Target, Peptidase inhibitor family I36 protein from Streptomyces: MRVQLATLGSAAALVLALGTASAQPASAAPAAGWDRCPNGYFCIFDGVDGNGTIAWFRSGSPDLRGQSMDNRTSSYWNRNGDQWALYDGYNYGSGCFTVHSGARANLPSRFPSLDNVFSSLQKGGCG
Starting binder, an 87-residue minibinder: QEFEMEINFPKNKKLMLEFLDSDEGKEFQKLQDKLKKRFDLTVSQDEEDGKIKLKIKYKAKNEEVNEEDIEAMKKIREILEKYAKKQ

Here is the predicted structure of the unmutated complex.
Amino acid sequence: MRVQLATLGSAAALVLALGTASAQPASAAPAAGWDRCPNGYFCIFDGVDGNGTIAWFRSGSPDLRGQSMDNRTSSYWNRNGDQWALYDGYNYGSGCFTVHSGARANLPSRFPSLDNVFSSLQKGGCG
Amino acid sequence: QEFEMEINFPKNKKLMLEFLDSDEGKEFQKLQDKLKKRFDLTVSQDEEDGKIKLKIKYKAKNEEVNEEDIEAMKKIREILEKYAKKQ
Repeated sequence: MRVQLATLGSAAALVLALGTASAQPASAAPAAGWDRCPNGYFCIFDGVDGNGTIAWFRSGSPDLRGQSMDNRTSSYWNRNGDQWALYDGYNYGSGCFTVHSGARANLPSRFPSLDNVFSSLQKGGCG
Repeated sequence: QEFEMEINFPKNKKLMLEFLDSDEGKEFQKLQDKLKKRFDLTVSQDEEDGKIKLKIKYKAKNEEVNEEDIEAMKKIREILEKYAKKQ
């Protein structure tokens, strides 16, 4: 099992010494908003309008501290084909909120009491 | 400026919950919270054949990446590698 830490800025400069422009130098080209959410995934964001830190899932997480998103979700987009359950406790505990397939929302404006409260989530709705 | 790491480990809910409550898990969280101030994070979690593939990408905001940022990322990698080896 391997962990790689790579910088694109310095590596891109070395590639350019080869006299080709086929590789795009990596820069802060913005992964703007909602479009960062891949098709087939459930996405959460710590900003509104799909901004900020993003995490995405195909099956779920029993503890959003693993994704640096515990009590941080302020928007979501369900691009997965199933409904999902979002929980305010770890290990799928406590209160539960169902998000239907295709649903997208900003929590502070649409469901303000649910902003920054979720601690786990998984595919499949609330009971 | 973008940095990334990938960790693969068996799906084990009990071990993941215990890790995140442990001293090493708390250090991981503290380092990630520090980095979130200076980087936009992308955290992808895929599941394949009973294994979790976790990828973390750090995209620098408007500030230059400094040595402390790199050391925090290296420490995070070390912590996650140790967790993965406990499987």

The site centers on a target strand, I54 to F57, whose exposed edge can pair with a strand from a binder. Around it lie a short helical stretch (R65, G66, Q67) and loops carrying Y41, T53, R58, S59, P62, D63, S68, R72 and N91. Arginines are plentiful, with D46 and D63 as acidic exceptions.

The starting binder lays its strand 2 along that edge: the backbones of L41, V43 and Q45 pair with I54 and W56. Helix 1 covers P62, D63, R65 and N91, while helix 2 reaches G66, R65 and the target's D46. Strands 1 and 3 and helix 3 touch the target's first thirty residues.

Every verdict on binding below comes from a computed interface score, and the structures are models too; nothing here has been measured. Each design edits the best one so far, called the incumbent.

## K13→Y

K13 sits on helix 1, facing a target loop. What does an aromatic ring do in its place?

The design comes out behind in the prediction, and the incumbent stays. K13 rests against P62 and N91 and hydrogen-bonds to N91; Y13 keeps only P62. The pose also shifts, and the binder's D46 loses its contacts with Y41. The likely cost is the polar partnership with N91, which the ring does not replace.

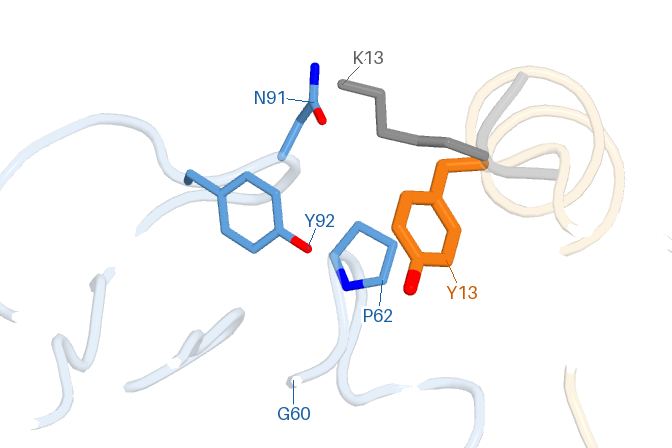
K13→Y with target residues G60, P62, N91 and Y92; the old side chain is gray, the new one orange and the target's residues blue. Here and below, any dashes link polar atoms that lie close in one sampled model; a bond that most other predictions lack is treated as absent in the text.

## L20→V

Further along helix 1, L20 becomes V, a slightly smaller hydrophobic residue. Does so modest a trim matter?

Yes: predicted binding is reduced, and the edit is dropped. L20 packs against D63, R65 and G66, whereas V20 reaches only D63 and R65. K13 also loses its packing on N91. A shorter side chain probably fills this part of the site less completely.

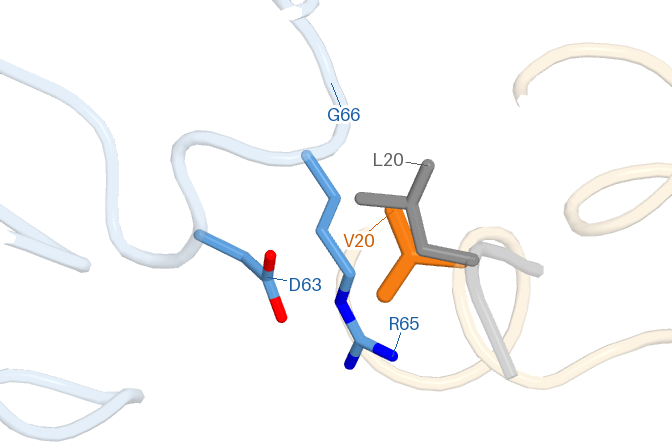
L20→V with target residues D63, R65 and G66.

## F28→V + K59→R

One edit shrinks an aromatic on helix 2; the other swaps one positive residue for another on strand 3. How does the pair fare?

Predicted binding is much weaker, so neither edit is kept. F28 packs on G66, but V28 has no steady contact with the target. K59 touches A28 and hydrogen-bonds to the backbone of A29; R59 rests on A31 instead. Losing the aromatic contact may well contribute, but this design cannot separate the two edits.

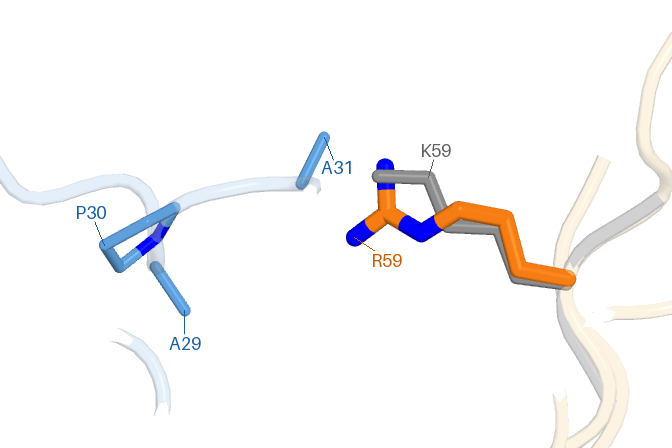
K59→R with target residues A29, P30 and A31, the old binder laid onto the new pose.

## E2→L + N8→L

Both residues lie on strand 1, near the start of the target chain. Can two leucines find something to hold there?

Predicted binding is unchanged, and the incumbent remains. E2 only grazes A6, T7 and L8, and N8 only grazes M1; after the edits, neither leucine makes a steady contact. With so little touched before or after, a flat result is unsurprising.

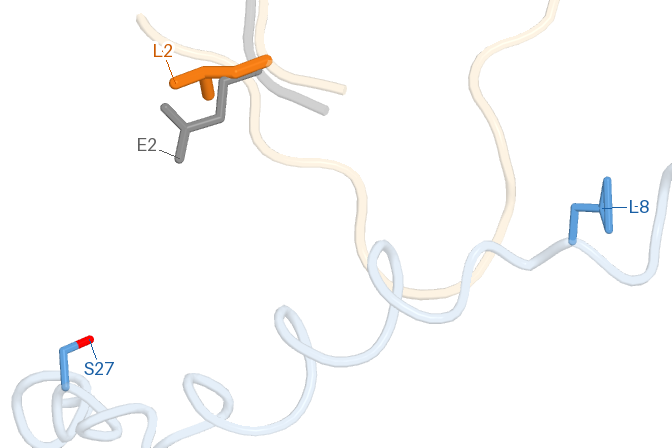
E2→L with target residues L8 and S27.

## F28→Y

Helix 2 again, now with the ring kept and a hydroxyl added. Is that extra polar group worth anything?

Not measurably in the prediction: this design ranks level with the incumbent, which is retained. Y28 still packs on G66, as F28 does, and its side chain gains a hydrogen bond to the G66 backbone. The preserved aromatic contact probably explains why nothing is lost; the contacts do not show why the added bond brings no gain.

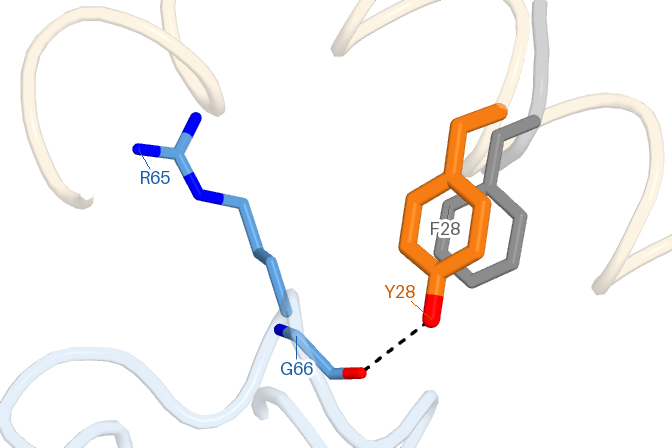
F28→Y with target residues R65 and G66.

## F28→L

What if position 28 stays hydrophobic but gives up its ring?

Predicted binding falls a long way, and F28 stays. The pose shifts, and L28 loses the steady contact with G66. Since Y holds level here while L and, in a paired design, V do not, the flat ring itself seems to be what suits the glycine surface.

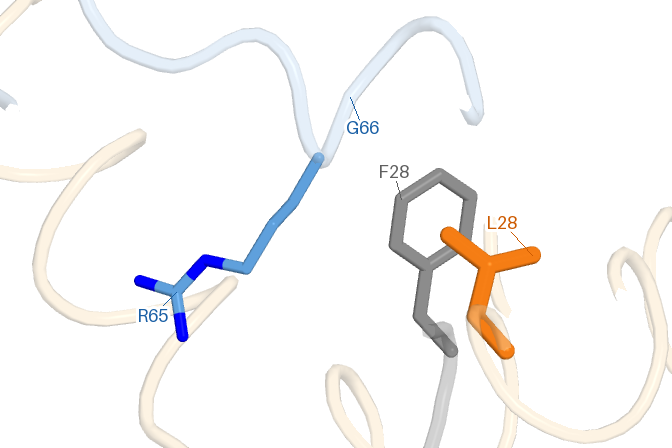
F28→L with target residues R65 and G66.

## E4→L + E6→K

Two acidic residues on strand 1 are replaced, one by a hydrophobic residue and one by a positive residue. What follows?

The design comes out behind in the prediction, and both edits are set aside. The contacts are slight throughout: E4 brushes Q4 and L5, and E6 brushes R2, while L4 brushes A13 and L14, and K6 brushes L8 and A12. The pose moves, but these faint contacts do not explain the drop, nor do they say which edit matters.

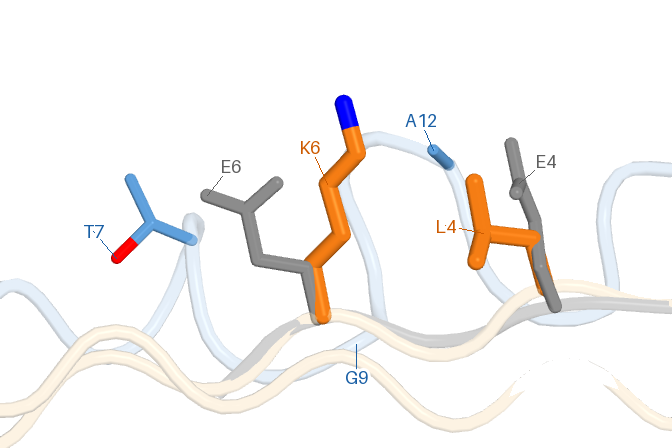
E4→L and E6→K with target residues T7, G9 and A12, the old binder laid onto the new pose.

## L41→T

L41 opens the stretch of strand 2 that pairs with the target. If the backbone pairing survives, does the side chain matter?

It appears to matter greatly: predicted binding is far weaker, and L41 is kept. T41 still pairs through its backbone with I54, but the packing of L41 on T53 is gone. The smaller, more polar side chain probably gives up hydrophobic cover that the pairing alone cannot replace.

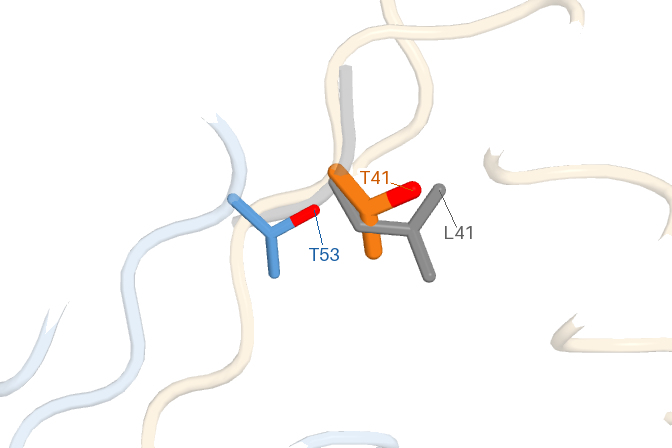
L41→T with target residue T53, the old binder laid onto the new pose.

## E81→F

On helix 3, a charged residue becomes a large aromatic. Does added bulk bring added binding?

No change is predicted, and the edit is not carried forward. E81 grazes V3; F81 grazes A12 in a shifted pose. Neither is a firm contact, so the ring has little to work with.

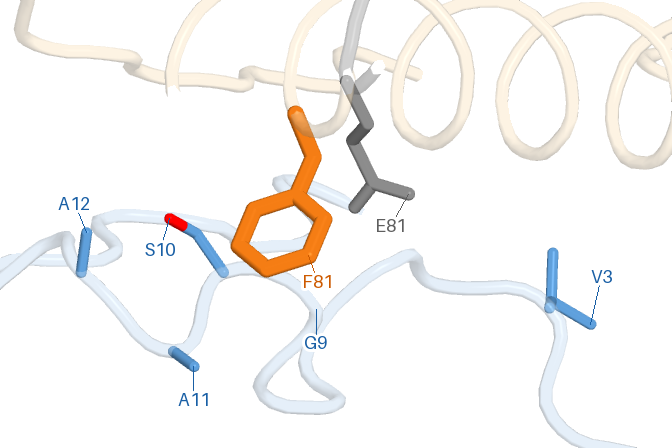
E81→F with target residues V3, G9, S10, A11 and A12.

## E47→K

Near the end of the pairing strand, E47's negative charge is turned positive. How much hangs on its sign?

A great deal, it seems, as predicted binding drops sharply and the incumbent stands. E47 hydrogen-bonds to S59, and K47 only grazes it. The pose shifts, and the neighboring D46 of the binder loses its contacts with Y41. A positive charge is probably unwelcome beside a stretch of target that includes R58.

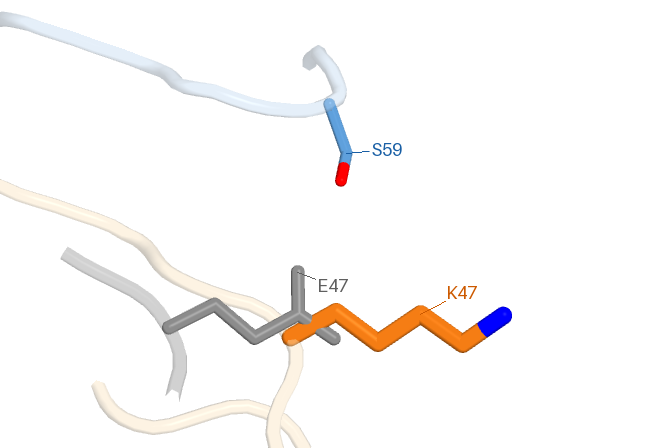
E47→K with target residue S59.

## E4→N + K11→L

E4 returns, this time becoming neutral but polar, together with K11 in the loop before helix 1. Is this a gentler change?

Predicted binding is still reduced, and neither edit survives. N4 brushes A13, L14, V15 and A17 where E4 brushed Q4 and L5. K11 grazes S59, and L11 has no steady contact. Farther off, V43 loses its packing on A55, and the binder's D46 no longer packs on Y41. The contacts leave the cause open, and the two edits cannot be told apart.

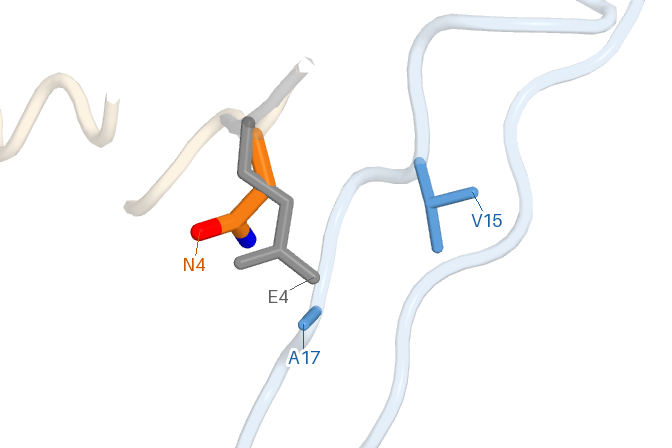
E4→N with target residues V15 and A17, the old binder laid onto the new pose.

## K36→R

K36, on helix 2, sits between the target's D46 and its R72. Arginine keeps the charge but offers more hydrogen-bonding groups. Does that help?

This design comes out ahead in the prediction and becomes the new incumbent, so R36 is carried forward. Like K36, R36 forms a salt bridge with the target's D46 and hydrogen-bonds to the S68 backbone. It adds a hydrogen bond to T53 and packs on R72, despite the like charge. Nearby, Q32 gains a hydrogen bond to S68, and D33 a salt bridge with R72. Arginine's richer polar contacts probably help.

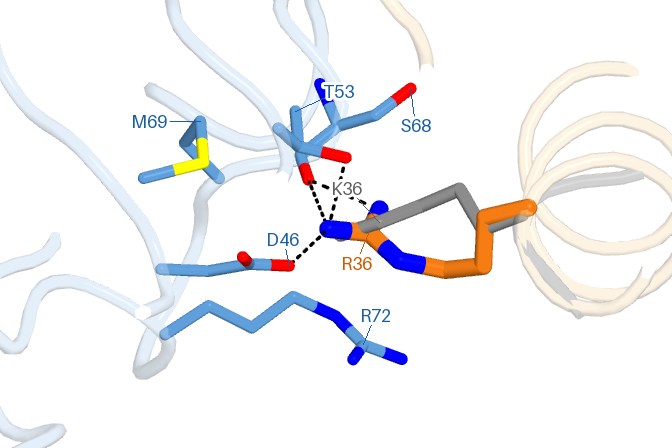
K36→R with target residues D46, T53, S68, M69 and R72.

## D46→N + E47→R

Two neighboring acids on strand 2 become one neutral and one positive residue. What becomes of that end of the strand?

Predicted binding is far weaker, and both acids stay. The binder's D46 hydrogen-bonds to Y41 and forms a salt bridge with R58; N46 only grazes both. R47 likewise just grazes S59. Q45 loses its backbone pairing with W56 and its packing on F57. Removing negative charge next to R58 is a plausible cause, though the share due to each edit is unknown.

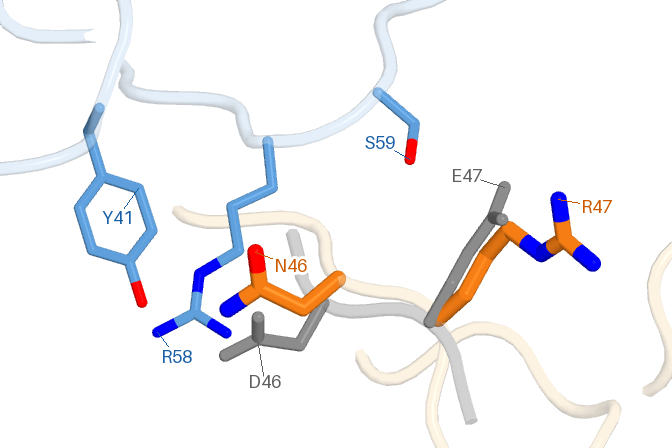
D46→N and E47→R with target residues Y41, R58 and S59, the old binder laid onto the new pose.

## R36→F + D40→E

The binder's R36 gives up its charge for a ring, while D40, at the start of strand 2, gains length and keeps its charge. Can this make up for the lost polar contacts?

In the prediction it does: binding is improved, and both edits join the incumbent. F36 gives up the salt bridge and hydrogen bonds, but packs on the target's D46, T53 and R72. D40 has no steady contact, whereas E40 forms a salt bridge with the target's R36 and packs on G52. The L41 backbone also gains a hydrogen bond to T53, and S44 gains one to W56. The longer acid's new salt bridge may contribute, but the edits are not separated.

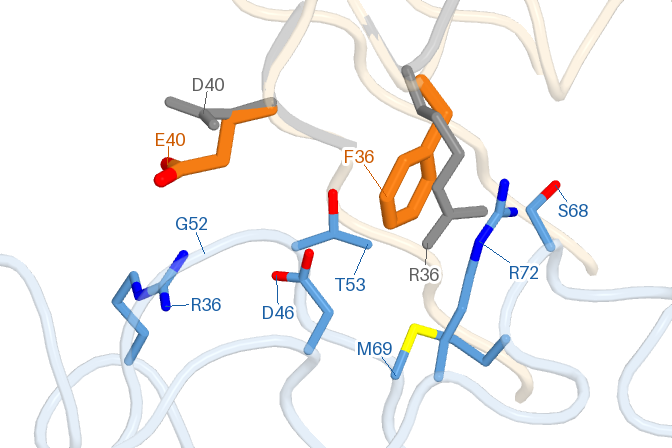
R36→F and D40→E with target residues R36, D46, G52, T53, S68, M69 and R72, the old binder laid onto the new pose.

## K11→G + S44→L

The loop residue K11 loses its side chain, and S44, in the middle of strand 2, becomes larger and hydrophobic. Is W56 a good neighbor for a leucine?

The design falls far behind in the prediction, and the incumbent is unchanged. L44 still packs on W56 but lacks the hydrogen bond S44 makes. G11 loses K11's faint touch on S59. The pose shifts, K13 loses N91 and L20 loses R65. The lost polar contact at W56 may be part of it, but K11→G came along too.

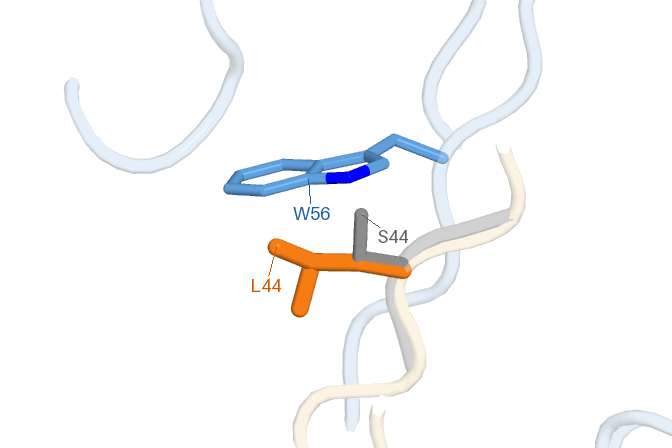
S44→L with target residue W56.

## K11→F

K11 now changes alone, to a large aromatic. Does the loop have a use for it?

Predicted binding is weaker, so K11 stays. F11 finds no steady contact. Elsewhere, K13 loses its packing on N91, L20 its packing on R65, and Q32 its hydrogen bond to S68. These losses fit the result, though the contacts do not show how an edit in the loop causes them.

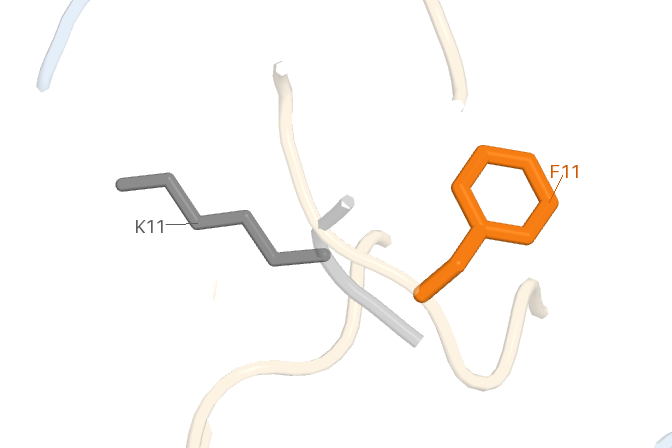
K11→F, the old binder laid onto the new pose, with no target residue close enough to be drawn.

## What this target wants

The overall best is the design with F36 and E40, which differs from the starting binder only at those two positions and is predicted to bind better than it.

Final binder: QEFEMEINFPKNKKLMLEFLDSDEGKEFQKLQDKLFKRFELTVSQDEEDGKIKLKIKYKAKNEEVNEEDIEAMKKIREILEKYAKKQ

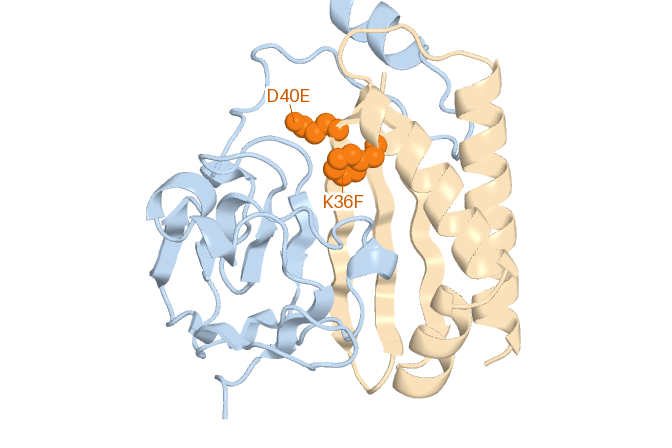
The whole final complex, target pale blue and binder pale orange, with the side chains that differ from the start as orange spheres.

The predictions favor a binder that pairs its strand with I54 and W56 and supports that pairing with fitting side chains. Position 41 wants a leucine against T53; threonine keeps the pairing yet fares much worse. Position 44 seems to prefer a small polar residue beside W56, though leucine was tried there only alongside a loop edit.

Acids suit the end of the strand, near R58 and S59. A lysine at 47 is strongly disfavored by itself; the case for D46 is less certain, because it changed only together with E47. At 40, glutamate can reach the target's R36, but its benefit is not separated from that of F36. Position 36 favors arginine over lysine, and phenylalanine does better still when paired with E40.

On the helices, position 28 wants an aromatic ring over G66, with F and Y about equal. Position 20 favors leucine over valine, and position 13 favors lysine, which can bond to N91, over tyrosine.

The target's first residues offer little. Edits facing them leave the prediction flat or lower it, and the final model keeps no steady contact there. K11 is best left alone: every design that changes it ranks lower, although only phenylalanine was tried there by itself. Above all, the predictions advise against positive charge at position 47, lost hydrophobic cover at 20 and 41, and a missing ring at 28.